The target was the Colicin D immunity protein domain-containing protein.

Target sequence: MSIDLINLAKSAAKKEITADDFETKFFEGWRLEGESGVLAKDSKNIADCLYVIFDLAERYTSHPDRESYELDERALRAELEKALKNHGFL

Starting nanobody, numbered sequentially along its chain: EVQLVESGGGLVQPGRSLTLSCAASGFTISDWYMGWYRQAPGKQRELVAAITPGGDYSADSVKGRFTISRDNAKNSIYLQMNSLRPEDTALYYCAATDLESPGKEYWGQGTQVTVSS

The two are predicted to dock like this:
Amino acid sequence: MSIDLINLAKSAAKKEITADDFETKFFEGWRLEGESGVLAKDSKNIADCLYVIFDLAERYTSHPDRESYELDERALRAELEKALKNHGFL
Amino acid sequence: EVQLVESGGGLVQPGRSLTLSCAASGFTISDWYMGWYRQAPGKQRELVAAITPGGDYSADSVKGRFTISRDNAKNSIYLQMNSLRPEDTALYYCAATDLESPGKEYWGQGTQVTVSS
Repeated sequence: MSIDLINLAKSAAKKEITADDFETKFFEGWRLEGESGVLAKDSKNIADCLYVIFDLAERYTSHPDRESYELDERALRAELEKALKNHGFL
Repeated sequence: EVQLVESGGGLVQPGRSLTLSCAASGFTISDWYMGWYRQAPGKQRELVAAITPGGDYSADSVKGRFTISRDNAKNSIYLQMNSLRPEDTALYYCAATDLESPGKEYWGQGTQVTVSS
């Protein structure tokens, strides 16, 4: 169940893990669930939320020379919180 | 080398349709994250639609009007945009991520869509 990925995003939004840890674990979890077919079985609401979170994770960078569309840790956490609230997980 | 080339943008009247195309080279799209993004003047770039082997997504602002599709034989994705509105005016970008090596996102140069009477 991809609820584990939702819970990972919640932990990142709550500052319980670092943004770097979130990025690493989220992409690994996405790959594993995609390979096992778990992502294809998610409810539409969970799947939609996870696509939004995927975009945020892709735009996050720890590097100070980030492009205007990239996110630092503070922005990532704010966007994660927004996505989770918009889909009913916060 | 990975390249993404968007096409199909233009000036259209409200209520009309456009189809955007993104031709990919240097990789095979079938196992990748592919997405359409847009950036209007003065706004942040936003995800519009995405497709992976596991399914597809459309943002709430375009749901029911925009449809992403994939043609693996042509190594291309498309965005069918129906019932266009002035607020859809933006530079539209194709993006791709290798799901086996995430952390590097590839972008096209963008194609302009302008919805105006």

All structures and all gains or losses in binding were computed, and none was checked by experiment.

## Candidate 1: A50->M

In the binder's CDR2, A50 rested against target Y51. Lengthening it to methionine was predicted to be damaging, so the starting design remained the template, the best design so far. The variant could not be placed reliably on the target, though the longer side chain may have crowded Y51.

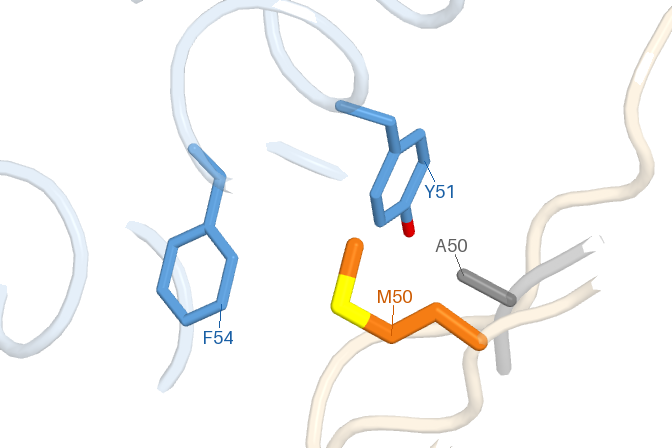
A50->M near target Y51 and F54, with the old side chain in gray, the new one in orange and target residues in blue. Here and below, any dashes link polar atoms that lie close in one sampled model; the description keeps to bonds found in a majority of the models.

## Candidate 2: Y33->T, L99->Q, E105->Y

Binder Y33 in CDR1 and L99 in CDR3 both contacted target F54, while E105 in CDR3 lay against the similarly charged target E58. Together, the substitutions were predicted to be severely damaging. No dependable complex emerged. Removing hydrophobic cover from F54 was a plausible cause, but no single substitution could be blamed.

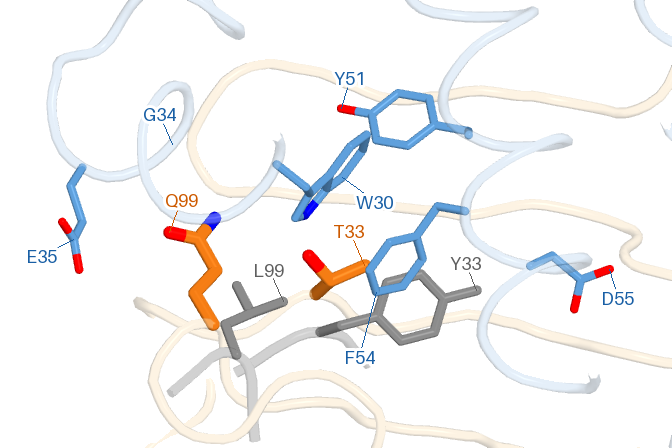
L99->Q and Y33->T with target W30, Y51, F54 and nearby residues.

## Candidate 3: P102->N

The ring of binder P102 in CDR3 sat on target F27. Asparagine here was predicted to be highly damaging, and its contacts remained uncertain. Proline offers a compact nonpolar surface and restricts the backbone, and a more flexible, polar residue probably gave up both benefits.

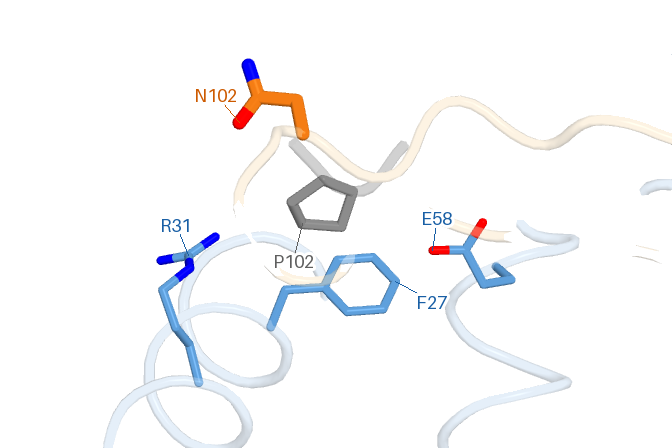
P102->N laid onto the template's pose, beside target F27, R31 and E58.

## Candidate 4: Y57->W

Binder Y57 in CDR2 lay across target D48, Y51 and V52. The change to tryptophan was predicted to be damaging. With no trustworthy structure, one could only infer that the larger ring fitted this stretch of helix less well.

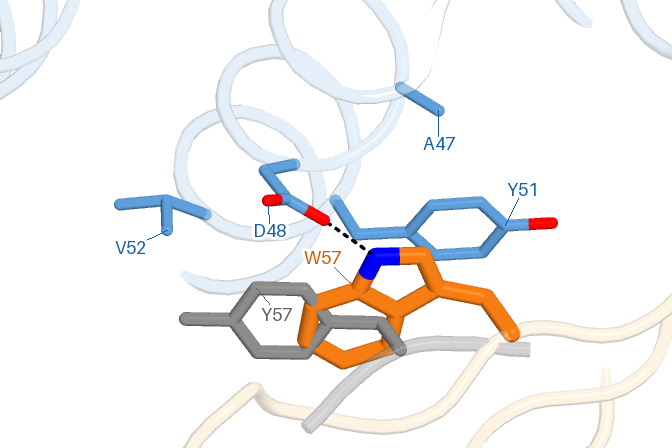
Y57->W beside target A47, D48, Y51 and V52.

## Candidate 5: G55->I, L99->Q, P102->E

The backbone of binder G55 in CDR2 hydrogen-bonded to target Y51, while L99 and P102 met target F54 and F27, respectively. This combination was predicted to be very damaging, and its binding geometry was unresolved. Isoleucine may have strained the loop, and the polar replacements probably made poor partners for aromatic rings.

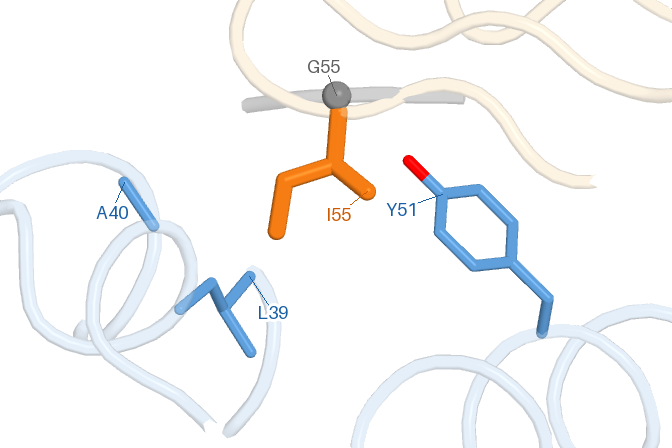
G55->I overlaid on the template's pose, near target L39, A40 and Y51.

## Candidate 6: L99->V

Binder L99, which leaned on target F54, was shortened to valine. The substitution was predicted to be tolerated, with no clear gain, and was not kept. V99 still reached F54, and binder Y33 gained a hydrogen bond to the backbone of target Y51. A smaller hydrophobic side chain apparently sufficed here.

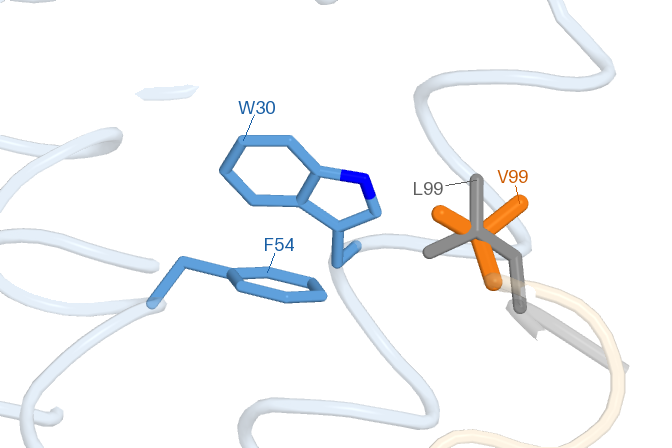
L99->V next to target W30 and F54.

## Candidate 7: P102->F

Phenylalanine replaced binder P102, the partner of target F27. It was predicted to be damaging and yielded no reliable arrangement. Since both asparagine and phenylalanine fell short, hydrophobicity alone seemed insufficient, and proline's size or its hold on the loop probably mattered too.

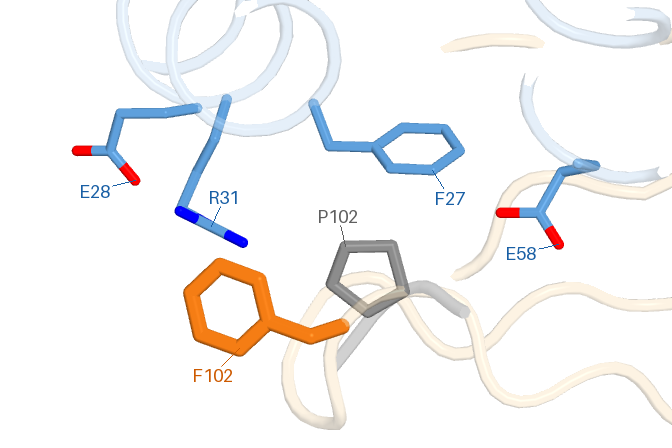
P102->F laid onto the template's pose, with target F27, E28, R31 and E58.

## Candidate 8: E105->M

Binder E105 pressed against target E58, bringing two negative charges close together. Methionine in its place was predicted to be strongly advantageous, and this candidate became the template. M105 still lay against E58 but carried no charge. The likely benefit was relief of repulsion while a side chain of similar length preserved the contact.

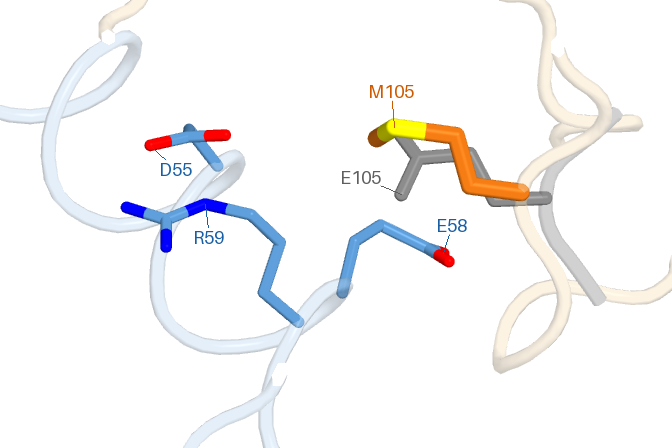
E105->M beside target D55, E58 and R59.

## Candidate 9: G55->A, T97->A, G103->N

Binder G55 bonded through its backbone to target Y51. In CDR3, T97 contacted target E58 and the G103 backbone hydrogen-bonded to it. Against the new template, the set was predicted to be severely damaging.

A55 kept its bond, but A97 and N103 only grazed E58, and the backbone bonds to it from binder positions 103 and 104 disappeared. This suggested a loosened hold on E58, although the substitutions were not separated.

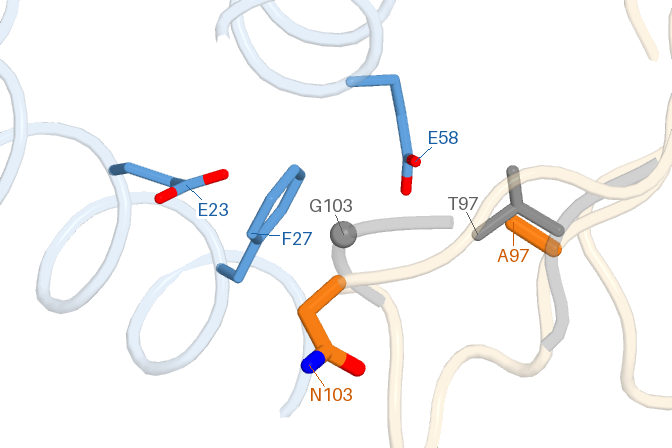
G103->N and T97->A near target E23, F27 and E58.

## Candidate 10: D56->L

Binder D56 in CDR2 only brushed target K44 and Y51. Leucine was predicted to be tolerated, an essentially neutral change that left the template as it was. L56 made the same marginal contacts, suggesting that this side chain contributed little to the interface.

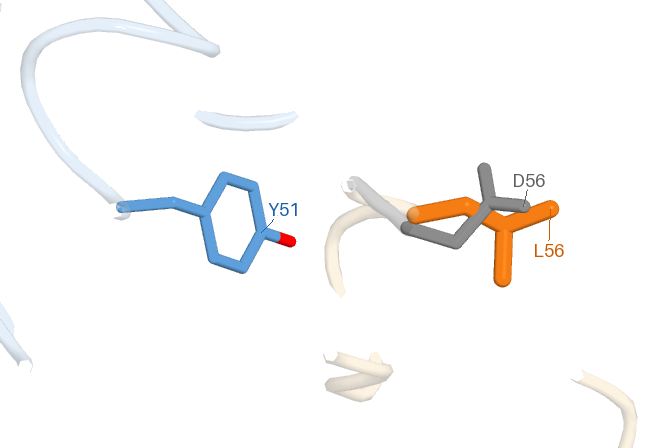
D56->L near target Y51.

## Candidate 11: Y33->V, D56->T, P102->D

Binder Y33 and P102 covered target F54 and F27, respectively, while D56 sat at the fringe near target K44 and Y51. Replacing all three was predicted to be highly damaging.

V33 still met F54 and T56 stayed peripheral, but D102 scarcely reached F27. Binder L99 picked up target F27 and R31, while binder G103 and K104 lost their backbone bonds to target E58. Losing the proline may have rearranged CDR3, in keeping with the earlier single substitutions there.

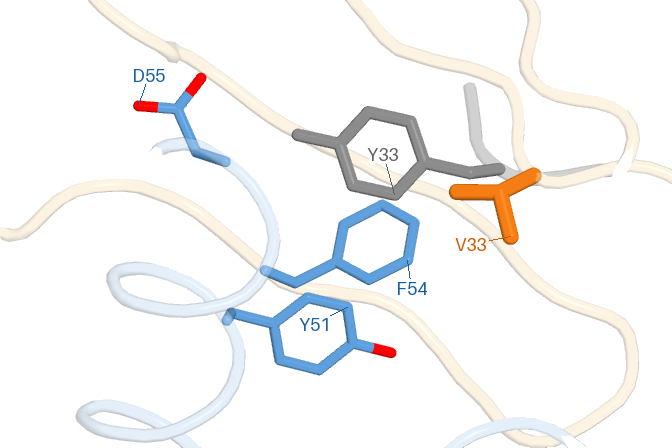
Y33->V with target Y51, F54 and D55.

## Candidate 12: Y33->I, G54->Y, M105->R

Binder Y33 touched target F54, G54 in CDR2 skimmed target A40 and Y51, and M105 lay on target E58. The candidate was predicted to be damaging.

Several new contacts nevertheless looked attractive. I33 met target Y51 and F54, Y54 reached target W30, G34 and L39, and R105 formed salt bridges with target D55 and E58. However, R105 also approached the positive target R59, and binder T52 and G55 lost their hydrogen bonds to Y51. Those costs may have outweighed the additions.

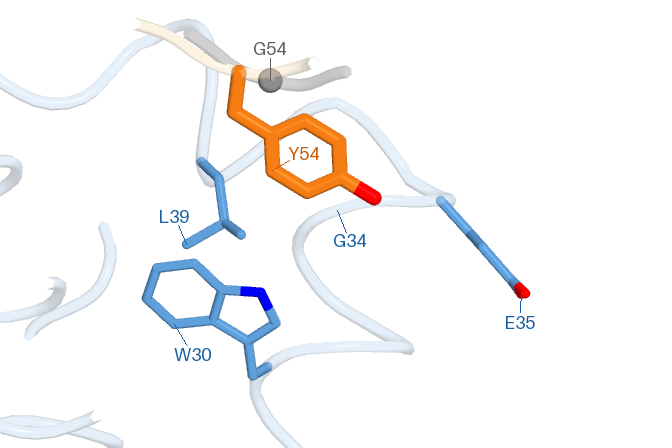
G54->Y among target W30, G34, E35 and L39.

## Candidate 13: Y33->D

The ring of binder Y33, resting on target F54, gave way to aspartate. This alone was predicted to be very damaging. The complex could not be modelled with confidence, but a short, charged side chain probably covered F54 poorly and was costly to bury.

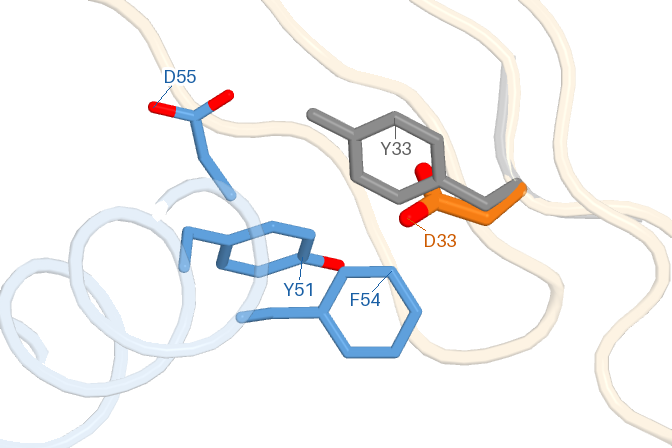
Y33->D superimposed on the template's pose, near target Y51, F54 and D55.

## Candidate 14: G103->A

Binder G103 offered a backbone hydrogen bond to target E58. Adding a methyl group was predicted to be severely damaging. A103 hardly contacted E58, and binder K104 also lost its backbone bond there. A new bond from the binder's M105 backbone to E58 and contact between binder T97 and target F54 did not compensate. As asparagine had accompanied the same losses, the loop probably needed glycine's small size or backbone freedom.

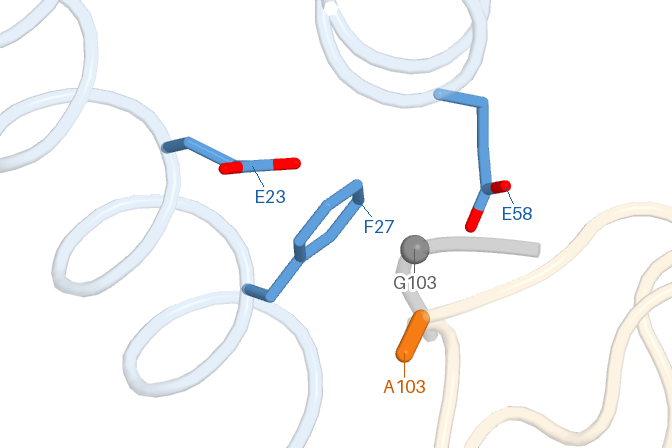
G103->A beside target E23, F27 and E58.

## Candidate 15: Y33->F

This substitution removed the hydroxyl from binder Y33, which lay against target F54. It was predicted to be advantageous, and F33 joined M105 in the template. F33 retained the contact with F54, while binder A50 no longer rested on target Y51. The contacts did not explain the gain, though a ring without a polar group may have been easier to bury.

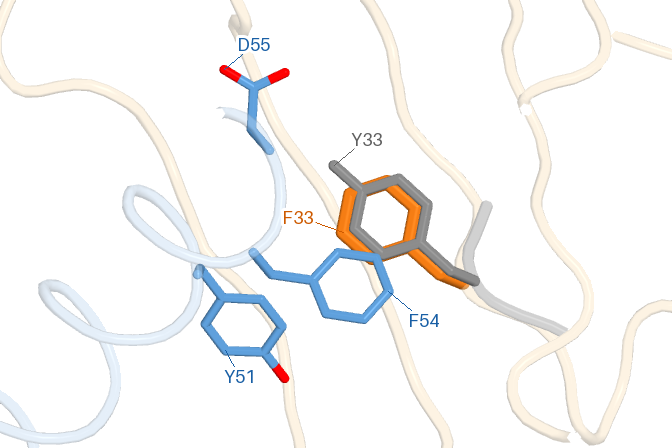
Y33->F beside target Y51, F54 and D55.

## Candidate 16: D56->L, T97->R, E100->T

In the updated template, the backbone of binder D56 hydrogen-bonded to target K44. Binder T97 touched target F54 and hydrogen-bonded to target E58, and E100 in CDR3 sat near the similarly charged target E35. The combined change was predicted to be strongly damaging.

R97 contacted target F27 and formed a salt bridge with E58, while L56 and T100 made only glancing contacts. Despite some gains elsewhere, binder Y37, R45 and P102 lost their packing against target D55, Y69 and F27, respectively. The bulky arginine may have displaced its neighbours and shifted the binder, but it was never tested alone.

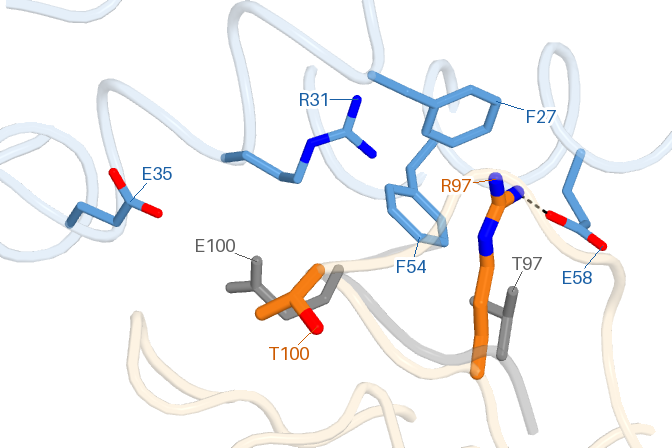
T97->R and E100->T with target F27, R31, E35, F54 and E58.

## Candidate 17: G54->D, D56->T, E100->A

Binder G54 grazed target Y51, D56 bonded through its backbone to target K44, and E100 lay close to target E35. These substitutions were predicted to be advantageous as a group, and all were kept.

D54 settled against target L39, T56 only brushed K44 and Y51, and A100 had no persistent target contact. The added packing or reduced repulsion from E35 could have helped, but neither was isolated.

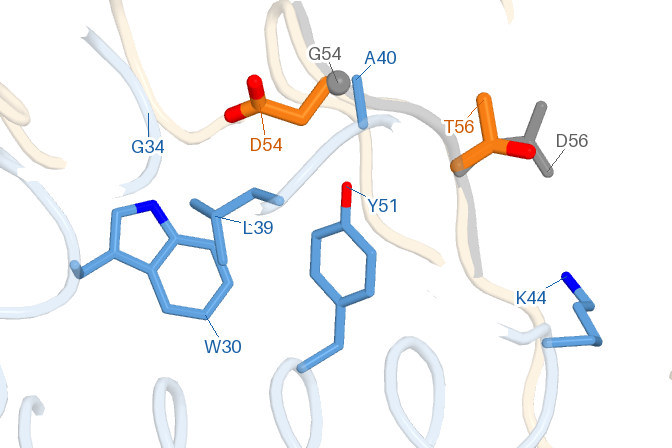
G54->D and D56->T near target L39, A40, K44 and Y51.

## The resulting design

Candidate 17 was the best overall. Its substitutions, Y33->F, G54->D, D56->T, E100->A and E105->M, were together predicted to be strongly advantageous relative to the start.

Final sequence: EVQLVESGGGLVQPGRSLTLSCAASGFTISDWFMGWYRQAPGKQRELVAAITPDGTYSADSVKGRFTISRDNAKNSIYLQMNSLRPEDTALYYCAATDLASPGKMYWGQGTQVTVSS

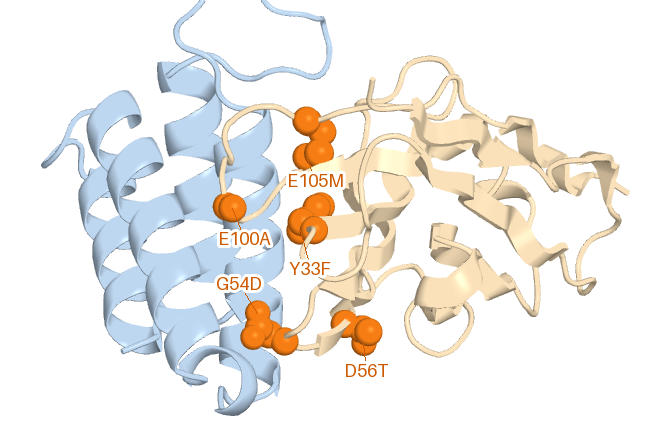
The final complex, with the target in pale blue, the binder in pale orange and side chains that differ from the start as orange spheres.

## What the predictions favored

The confidently modelled final interface centred on target Y51, F54, D55 and E58. Binder T52, G55 and Y57 held Y51, while binder F33, T97 and L99 covered F54. Target E58 was hydrogen-bonded by binder T97 and the backbones of G103 and K104. The binder's framework also contributed, with Y37 and L47 on target D55, R45 and W107 on target Y69, and K63 in a salt bridge with target D48.

On the binder, the predictions favored phenylalanine at 33, leucine or valine at 99, proline at 102 against target F27, glycine at 103 and uncharged methionine at 105. Position 56 appeared permissive, and D54, T56 and A100 were supported only as a set. The predictions argued against aspartate at 33, glutamate at 105 and extra bulk at 50, 57 or 103. Candidates that added arginine salt bridges while losing established contacts also fared worse. Overall, the models favored removing charge repulsion while preserving nonpolar cover on the target's aromatic rings and the hydrogen bonds to its Y51 and E58.